# A nanobody for the arginine-marked face of a HigA-family antidote protein

A lone arginine stands out on this site. It is the only positively charged residue on a surface that mixes oily side chains with several acids. The target is an addiction module antidote protein of the HigA family, from Leptolyngbyaceae, and the binder is a nanobody. Both the structures and the verdicts below are computed: a prediction model's score of the interface decides each outcome, and no assay was run.

Target sequence: MTETRFNHLPLCDRPMPAAEVIKDMYMEDMSGAQLATAIDVSASTVSRMLNGKSALTPELAIKICAHIGGSPAVLMRIETEYRLAIAQLETDTSKIKPRELVTA
Starting nanobody: QVQLVESGGGLVQPGGRLRLSCAASGFTSPILFMQWYRQSPGTERELVAAILSSDGFTDYGDSVKGRFTISRDNAKTTVYLEMNSLKPEDTATYYCSAWARRRQYWGRGTQVTVSS

Here is the predicted structure of the unmutated complex.
Amino acid sequence: MTETRFNHLPLCDRPMPAAEVIKDMYMEDMSGAQLATAIDVSASTVSRMLNGKSALTPELAIKICAHIGGSPAVLMRIETEYRLAIAQLETDTSKIKPRELVTA
Amino acid sequence: QVQLVESGGGLVQPGGRLRLSCAASGFTSPILFMQWYRQSPGTERELVAAILSSDGFTDYGDSVKGRFTISRDNAKTTVYLEMNSLKPEDTATYYCSAWARRRQYWGRGTQVTVSS
């Protein structure tokens, strides 16, 4: 899914899913199916992540980086920032009240 | 012209310290993250450290964790690698790398030699 709700931000501040980084950094030379075979994961699992139908998981990030290089921690940070940003746009908290702290 | 220029390498005794720098210039797109890799002859390149441009989040290879620190200047165009408690095993060519848009860019490398 191409997200445009952050276009008002400078490019370096726009959140993006880790899937786009993975596709752009290392997937010029292989297909998602080839990646799935290389890391011993079902083609469906890789396809869903690359197409935005599922989030990148820590286990998948570790396996991908073992094959194509890079840092799974950085990829997970990117993914978490993206998912939180999307969730903040879509989650209504107006009916949730902060907990009252007990005063001394 | 996109350039990554490493500096600060040299010869140091075991237990010593060095500070590497990587100056980025000529980028027309924002850098998403920068990394340090190292390679000894006959081995594969090994990730040493990474820093995410958006919030400064850092990651390190297991062999250097606790001894090396990656950081950046306020303009986010120069990254540093502070190397402490250096060991002979740290001897390698150290390469700076940056990812911007659809490309990973590499510097020419700087040599670090740790020897008695």

Residues are numbered sequentially along each chain, not by an antibody scheme. The arginine is the target's Arg77. In the starting model, the binder's Asp55 formed a salt bridge with it, while binder residues Leu52 and Phe57 packed against it. Nearby, the binder's Asp59 hydrogen-bonded to the target's Ser71. At the other end of the site, binder residues Trp99 and Arg102 met the target's Asp24. Each mutant below changed the working design, meaning the best one so far.

Mutant 1. The swap was Trp99Tyr, in CDR3. It ranked far better than the start and became the working design. Trp99 had packed on the target's Val21, Asp24 and Met25. Tyr99 kept those contacts, added Met16 and hydrogen-bonded to Asp24, even as the binder's Arg102 lost its salt bridge there. A likely reason is that tyrosine pairs an aromatic ring with a polar group suited to an acid.

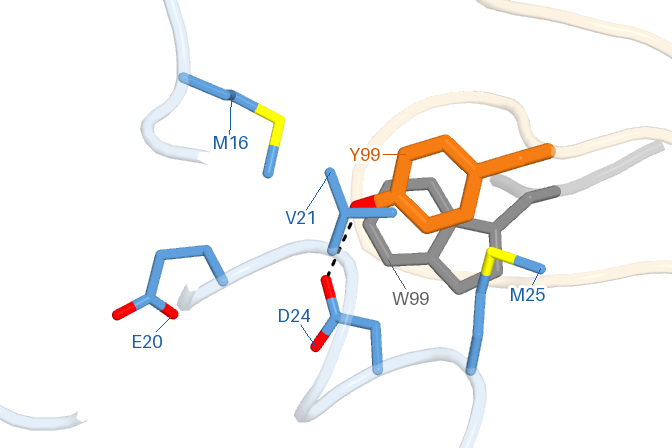
Trp99Tyr, with the old side chain in gray, the new one in orange and the target's Met16, Glu20, Val21, Asp24 and Met25 in blue. In every panel, a dashed line is a polar contact in that particular model; the text goes by what most predictions agree on, which may be fewer bonds.

Mutant 2. Asp59Glu in CDR2 came together with Arg102Asn in CDR3. The pair ranked worse, so the working design stayed as it was. Glu59 still packed on the target's Ser71 and Ala73 but lost the hydrogen bond to Ser71, perhaps because its longer side chain fits less well. Residue 102 made only slight contact before and after. The two effects cannot be separated.

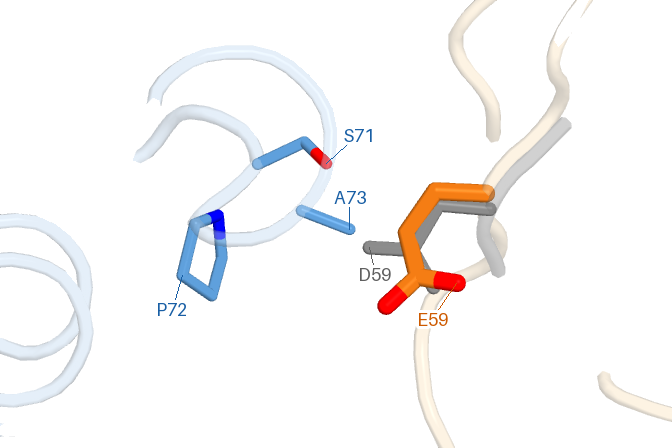
Asp59Glu beside the target's Ser71, Pro72 and Ala73.

Mutant 3. Ser54Arg in CDR2 was joined by Gln104Met in CDR3. Together they were predicted to strengthen binding, and both were carried forward. Ser54 had hydrogen-bonded to the target's Glu81. Arg54 formed salt bridges with Asp13 and Glu81 and hydrogen-bonded to the backbone of Cys12 and Asp13. Residue 104 packed on Met25 either way. Arginine's positive charge plausibly suits these acids, but the pair was not split.

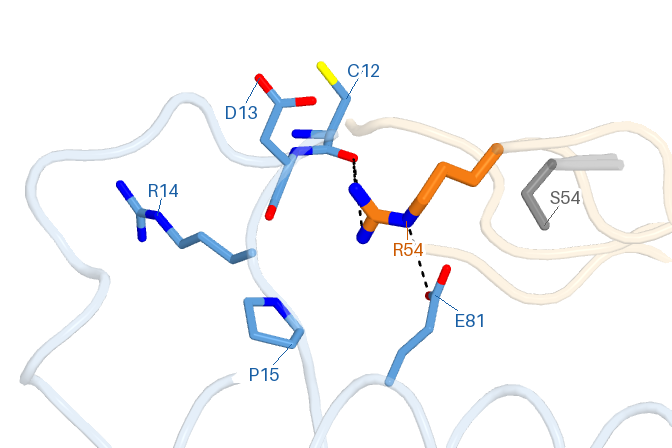
Ser54Arg near the target's Cys12, Asp13, Arg14, Pro15 and Glu81.

Mutant 4. Phe57Leu in CDR2 accompanied Tyr99Trp in CDR3. This combination ranked far worse and was dropped. Leu57 no longer packed on the target's Val74, though it still met Ala73 and Arg77. Trp99 kept its packing on Met16, Val21 and Asp24 but lost the side-chain hydrogen bond to Asp24. The smaller residue 57 and the missing bond may both have counted.

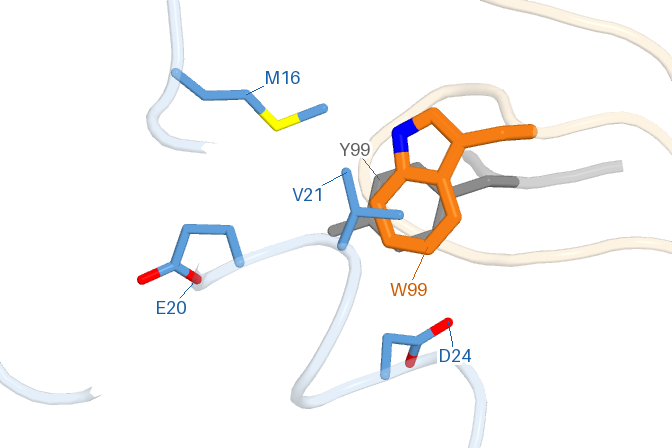
Tyr99Trp facing the target's Met16, Glu20, Val21 and Asp24.

Mutant 5. Leu32Val in CDR1 was paired with Arg54Lys in CDR2. The result ranked about the same, and the working design was kept. Val32 gave up packing on the target's Met16 and only grazed Ile78. Lys54 lost its contacts with Cys12 and Asp13 but held the salt bridge with Glu81. Retaining a positive charge at 54 may help explain the level result.

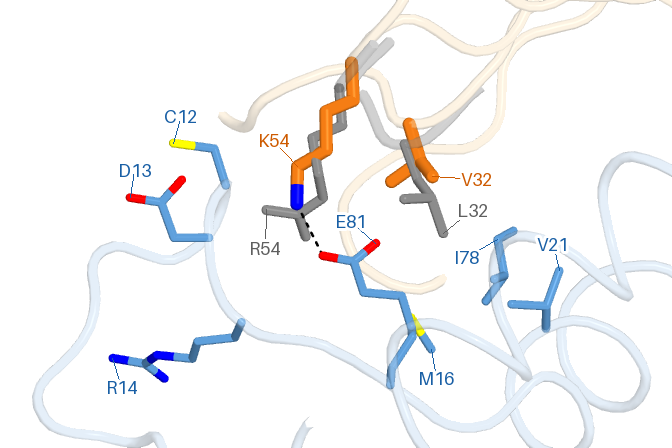
Arg54Lys and Leu32Val, with the target's Cys12, Asp13, Arg14, Met16, Val21, Ile78 and Glu81.

Mutant 6. Arg54Ile in CDR2 and Tyr99Arg in CDR3 were tried together. Their computed effect was strongly unfavorable, and neither was kept. Ile54 had no lasting contact with the target, so both of Arg54's salt bridges were gone. Arg99 did form one with Asp24, but it packed only on Val21. A charge opposite Asp24 apparently did not make up for the lost aromatic ring and the losses at 54.

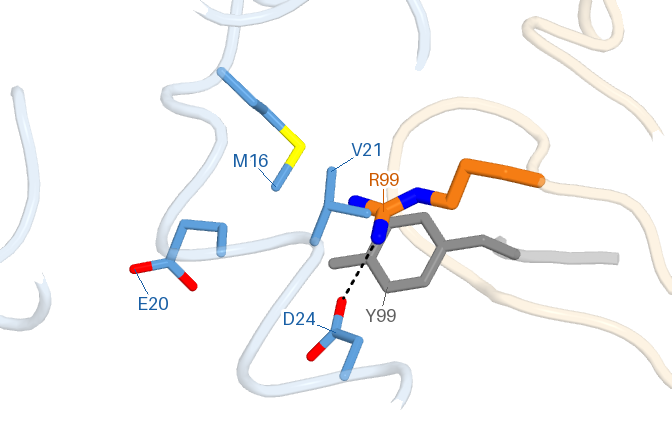
Tyr99Arg against the target's Met16, Glu20, Val21 and Asp24.

Mutant 7. Here Arg54Lys stood alone. It ranked about the same as the working design, which was left unchanged. Lys54 packed on the target's Glu81 and kept the salt bridge with it, while the contacts with Cys12 and Asp13 disappeared. The shared positive charge is the simplest explanation, and the extra reach toward Asp13 seems to have added little.

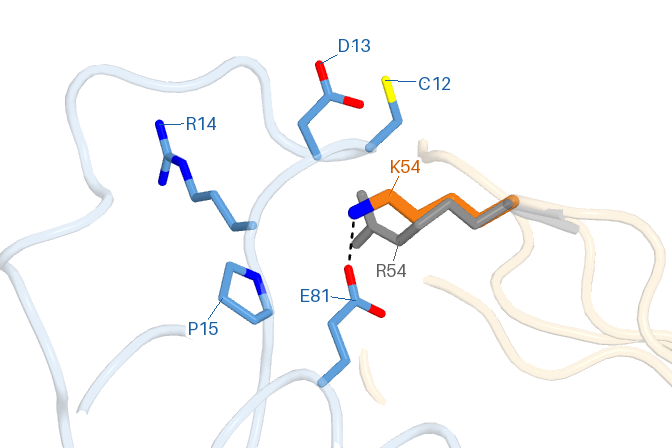
Arg54Lys beside the target's Cys12, Asp13, Arg14, Pro15 and Glu81.

Mutant 8. Gln35Leu in CDR1 was combined with Tyr99Phe in CDR3. The double mutant was predicted to weaken binding and was not adopted. Gln35 had only brushed the target's Gly70, and Leu35 did not reach it steadily. Phe99 packed on Val21, Asp24 and Met25 but lost the hydrogen bond to Asp24 and the packing on Met16. Phenylalanine's lack of a hydroxyl is a plausible cause, though Gln35Leu may have contributed.

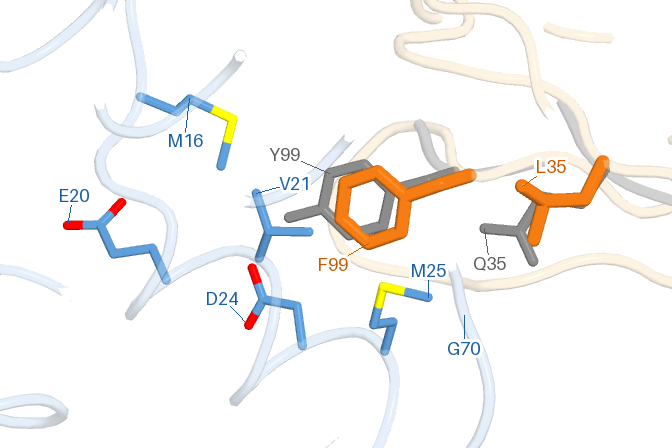
Tyr99Phe and Gln35Leu, with the target's Met16, Glu20, Val21, Asp24, Met25 and Gly70.

Mutant 9. Phe57Asp in CDR2 was tested with Tyr99Phe in CDR3. It ranked far worse, leaving the working design in place. The model could not place this mutant reliably on the target, so its new contacts cannot be read. What was at stake is known: Phe57's packing on Ala73, Val74 and Arg77, and Tyr99's hydrogen bond to Asp24.

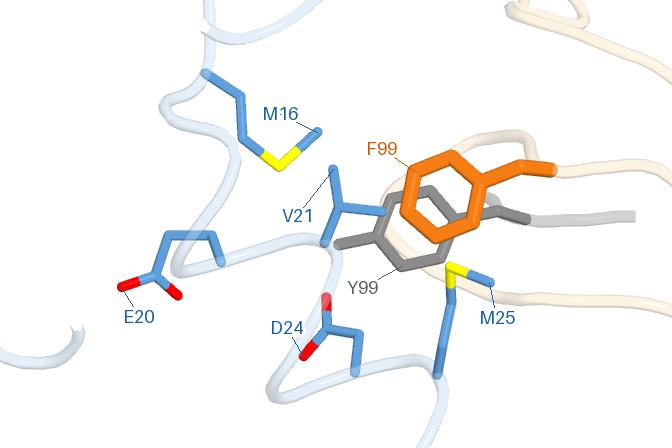
Tyr99Phe and the target's Met16, Glu20, Val21, Asp24 and Met25.

Mutant 10. Leu32Ala, in CDR1, was a single swap. It ranked worse and was set aside. Leu32 had packed on the target's Met16 and Ile78, whereas Ala32 held no steady contact with either. The binder's Leu52 also stopped packing on Ile78. Alanine is probably too small to fill this oily spot.

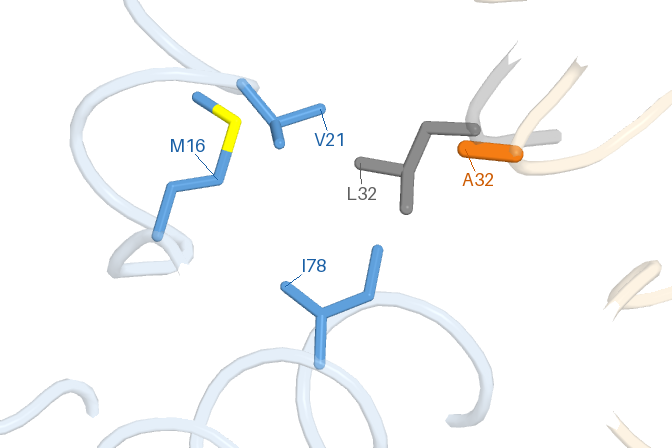
Leu32Ala near the target's Met16, Val21 and Ile78.

Mutant 11. Ala50Tyr and Asp55Trp both fell in CDR2. The pair was computed to be highly unfavorable, and the working design stood. No trustworthy placement came out of the model, so the new contacts are unknown. Before the change, Ala50 lightly touched the target's Ser71 and Val74, and Asp55 formed the salt bridge with Arg77. Tryptophan has no charge with which to replace that bridge.

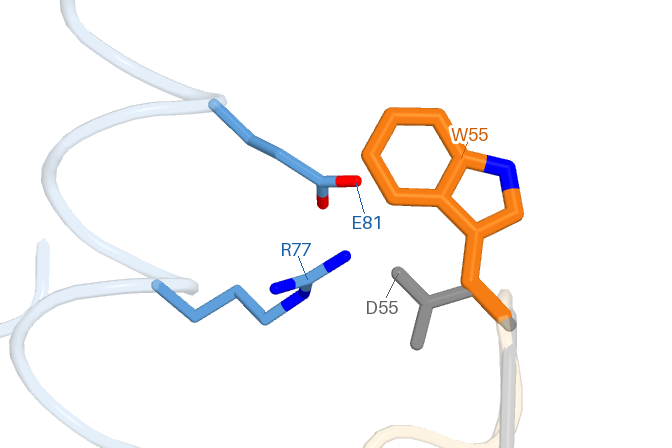
Asp55Trp laid onto the earlier design's pose, with the target's Arg77 and Glu81.

Mutant 12. Ser29Gly in CDR1 arrived with Ser53Met in CDR2. This mutant ranked better and became the new working design. The contacts do not show why: Ser29 had only skimmed the target's Leu11, Gly29 held nothing steadily, and residue 53 had no lasting contact before or after. Arg54 even lost its packing on Asp13. Neither swap can be given the credit.

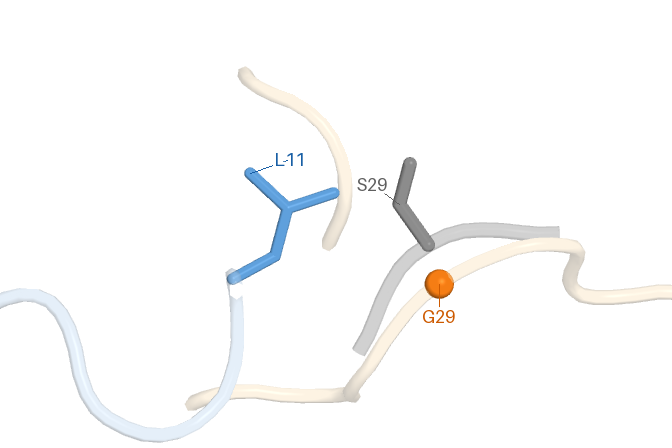
Ser29Gly and the target's Leu11.

Mutant 13. Phe57Asp and Tyr99Phe returned, now on the newer background. Again the combination ranked far worse and was rejected. This time the pose was readable. Asp57 formed a salt bridge with the target's Arg77 but lost all of Phe57's packing, while Phe99 kept Met16 and Val21 without the hydrogen bond to Asp24. The new charge pairing apparently did not repay the lost aromatic contacts.

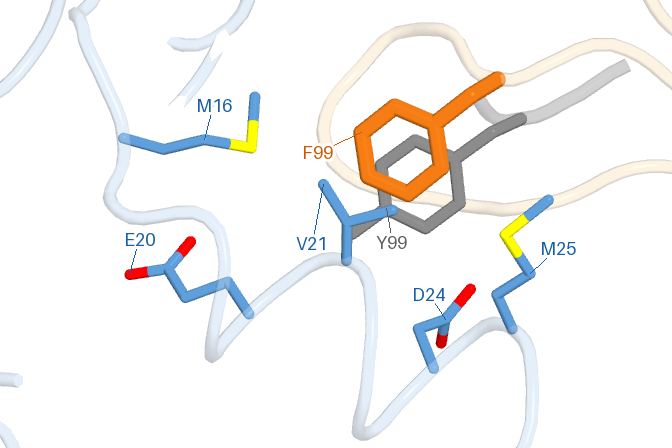
Tyr99Phe on the newer background, with the target's Met16, Glu20, Val21, Asp24 and Met25.

Mutant 14. Phe33Ala in CDR1 was coupled with Asp59His in CDR2. Binding was predicted to weaken greatly, so both were discarded. His59 kept the hydrogen bond to the target's Ser71 and the packing on Ser71 and Ala73. Phe33, however, had packed on Val21, Val74 and Ile78, and Ala33 reached none of them steadily. Loss of that large side chain is the likelier cause, though the pair was not separated.

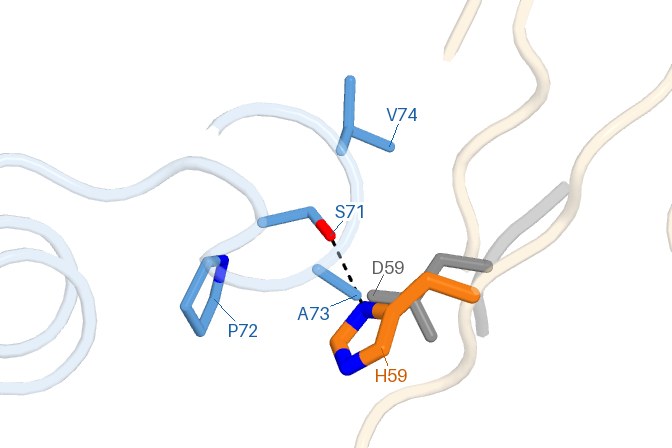
Asp59His beside the target's Ser71, Pro72, Ala73 and Val74.

Mutant 15. Asp55Ser and Asp59Ser, both in CDR2, ranked far worse as a pair. The working design did not change. Ser55 lost the salt bridge with the target's Arg77 and merely touched it. Ser59 kept its hydrogen bond to Ser71 but not the packing on Ser71 and Ala73. Losing the negative charge opposite Arg77 probably mattered, with an unknown share due to residue 59.

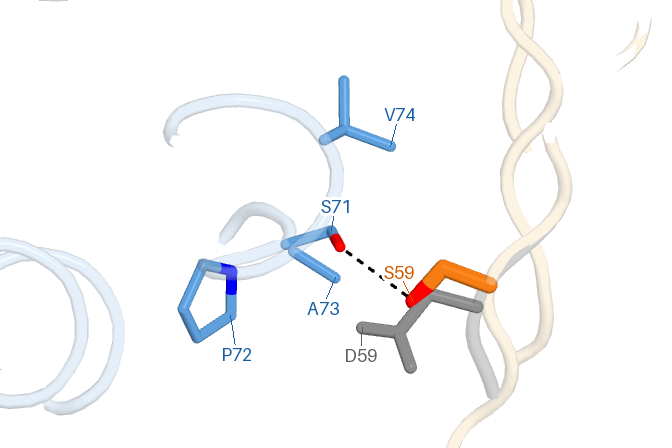
Asp59Ser near the target's Ser71, Pro72, Ala73 and Val74.

Mutant 16. Phe33Asp in CDR1 was joined by Arg54Asp in CDR2. The outcome was far worse, and neither swap survived. Asp33 only lightly touched the target's Met25 and Val74, in place of Phe33's firm packing. Asp54 put a negative charge near Glu81, where Arg54 had formed a salt bridge. An acid looks ill suited to both places.

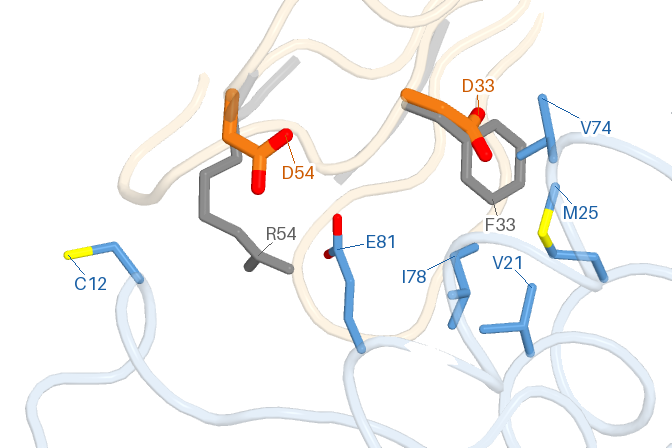
Phe33Asp and Arg54Asp, with the target's Cys12, Val21, Met25, Val74, Ile78 and Glu81.

Mutant 17. Phe33Leu in CDR1 was matched with Leu52Asn in CDR2. Together they were computed to be far less favorable, so the working design held. Leu33 packed on the target's Met25 and Val74 but no longer on Val21 or Ile78. Asn52 lost the packing on Arg77 and barely met Ile78. Less oily surface at both positions may explain the drop.

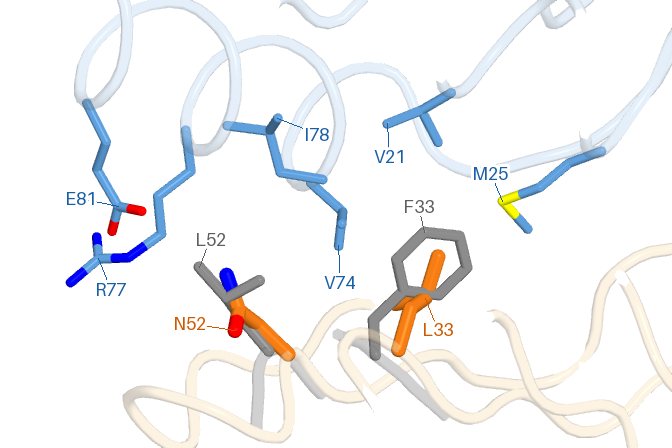
Phe33Leu and Leu52Asn around the target's Val21, Met25, Val74, Arg77, Ile78 and Glu81.

Mutant 18. Leu52Gln and Arg54Gln, both in CDR2, were changed at once. The mutant ranked worse and was not carried forward. Gln52 packed on the target's Val74 and Arg77 and hydrogen-bonded to Arg77, but it lost Ile78. Gln54 had no steady contact, so the salt bridge with Glu81 was gone. The lost charge at 54 may have outweighed the new hydrogen bond.

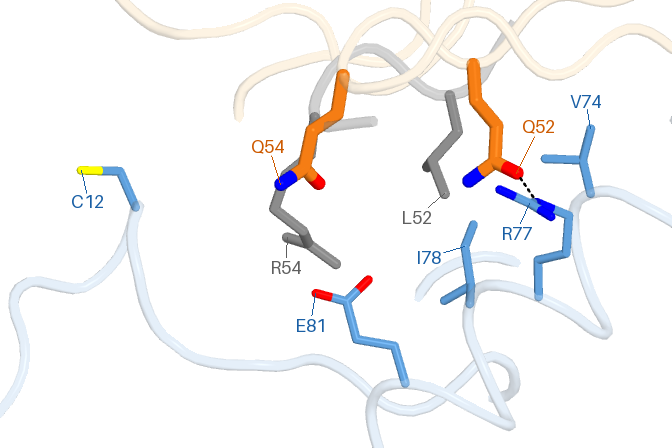
Leu52Gln and Arg54Gln, with the target's Cys12, Val74, Arg77, Ile78 and Glu81.

The best design overall was mutant 12, which ranked far better than the start. It combines Trp99Tyr, Ser54Arg, Gln104Met, Ser29Gly and Ser53Met.

Final nanobody: QVQLVESGGGLVQPGGRLRLSCAASGFTGPILFMQWYRQSPGTERELVAAILMRDGFTDYGDSVKGRFTISRDNAKTTVYLEMNSLKPEDTATYYCSAYARRRMYWGRGTQVTVSS

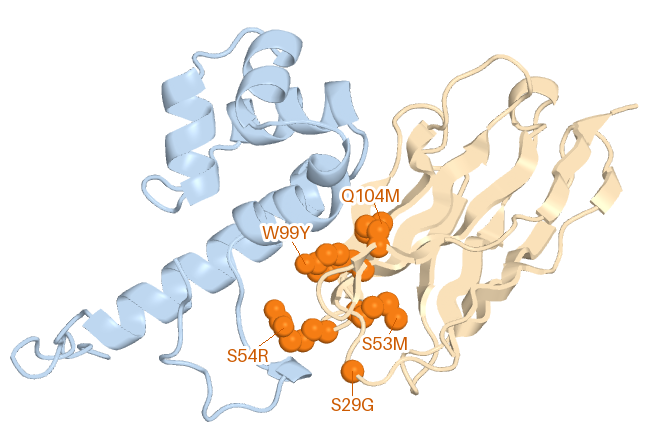
The whole final complex, target in pale blue and binder in pale orange, with the side chains that differ from the start as orange spheres.

What does this target want from a binder? The predictions favor tyrosine at binder position 99, where an aromatic ring meets the target's Met16 and Val21 and a hydrogen bond reaches Asp24. The gain over tryptophan was isolated at the outset. Phenylalanine and arginine also fared poorly there, though always alongside other swaps.

Around the target's Val21, Val74 and Ile78, the predictions favor large oily side chains: phenylalanine at 33 and 57, and leucine at 52. Small, polar or acidic replacements there are best avoided, although each was tested only in pairs. At 32, alanine alone was too little, while valine passed without a clear penalty when combined with Arg54Lys.

Charge should be matched to place. A positive residue at 54 suits the target's Glu81, and lysine alone did about as well as arginine. Uncharged or acidic choices at 54 appeared only in losing pairs. Asp55 is worth keeping opposite Arg77, and Asp59 beside Ser71, but neither was tested alone. The help from Ser29Gly and Ser53Met remains unexplained, a reminder that visible contacts do not account for every predicted gain.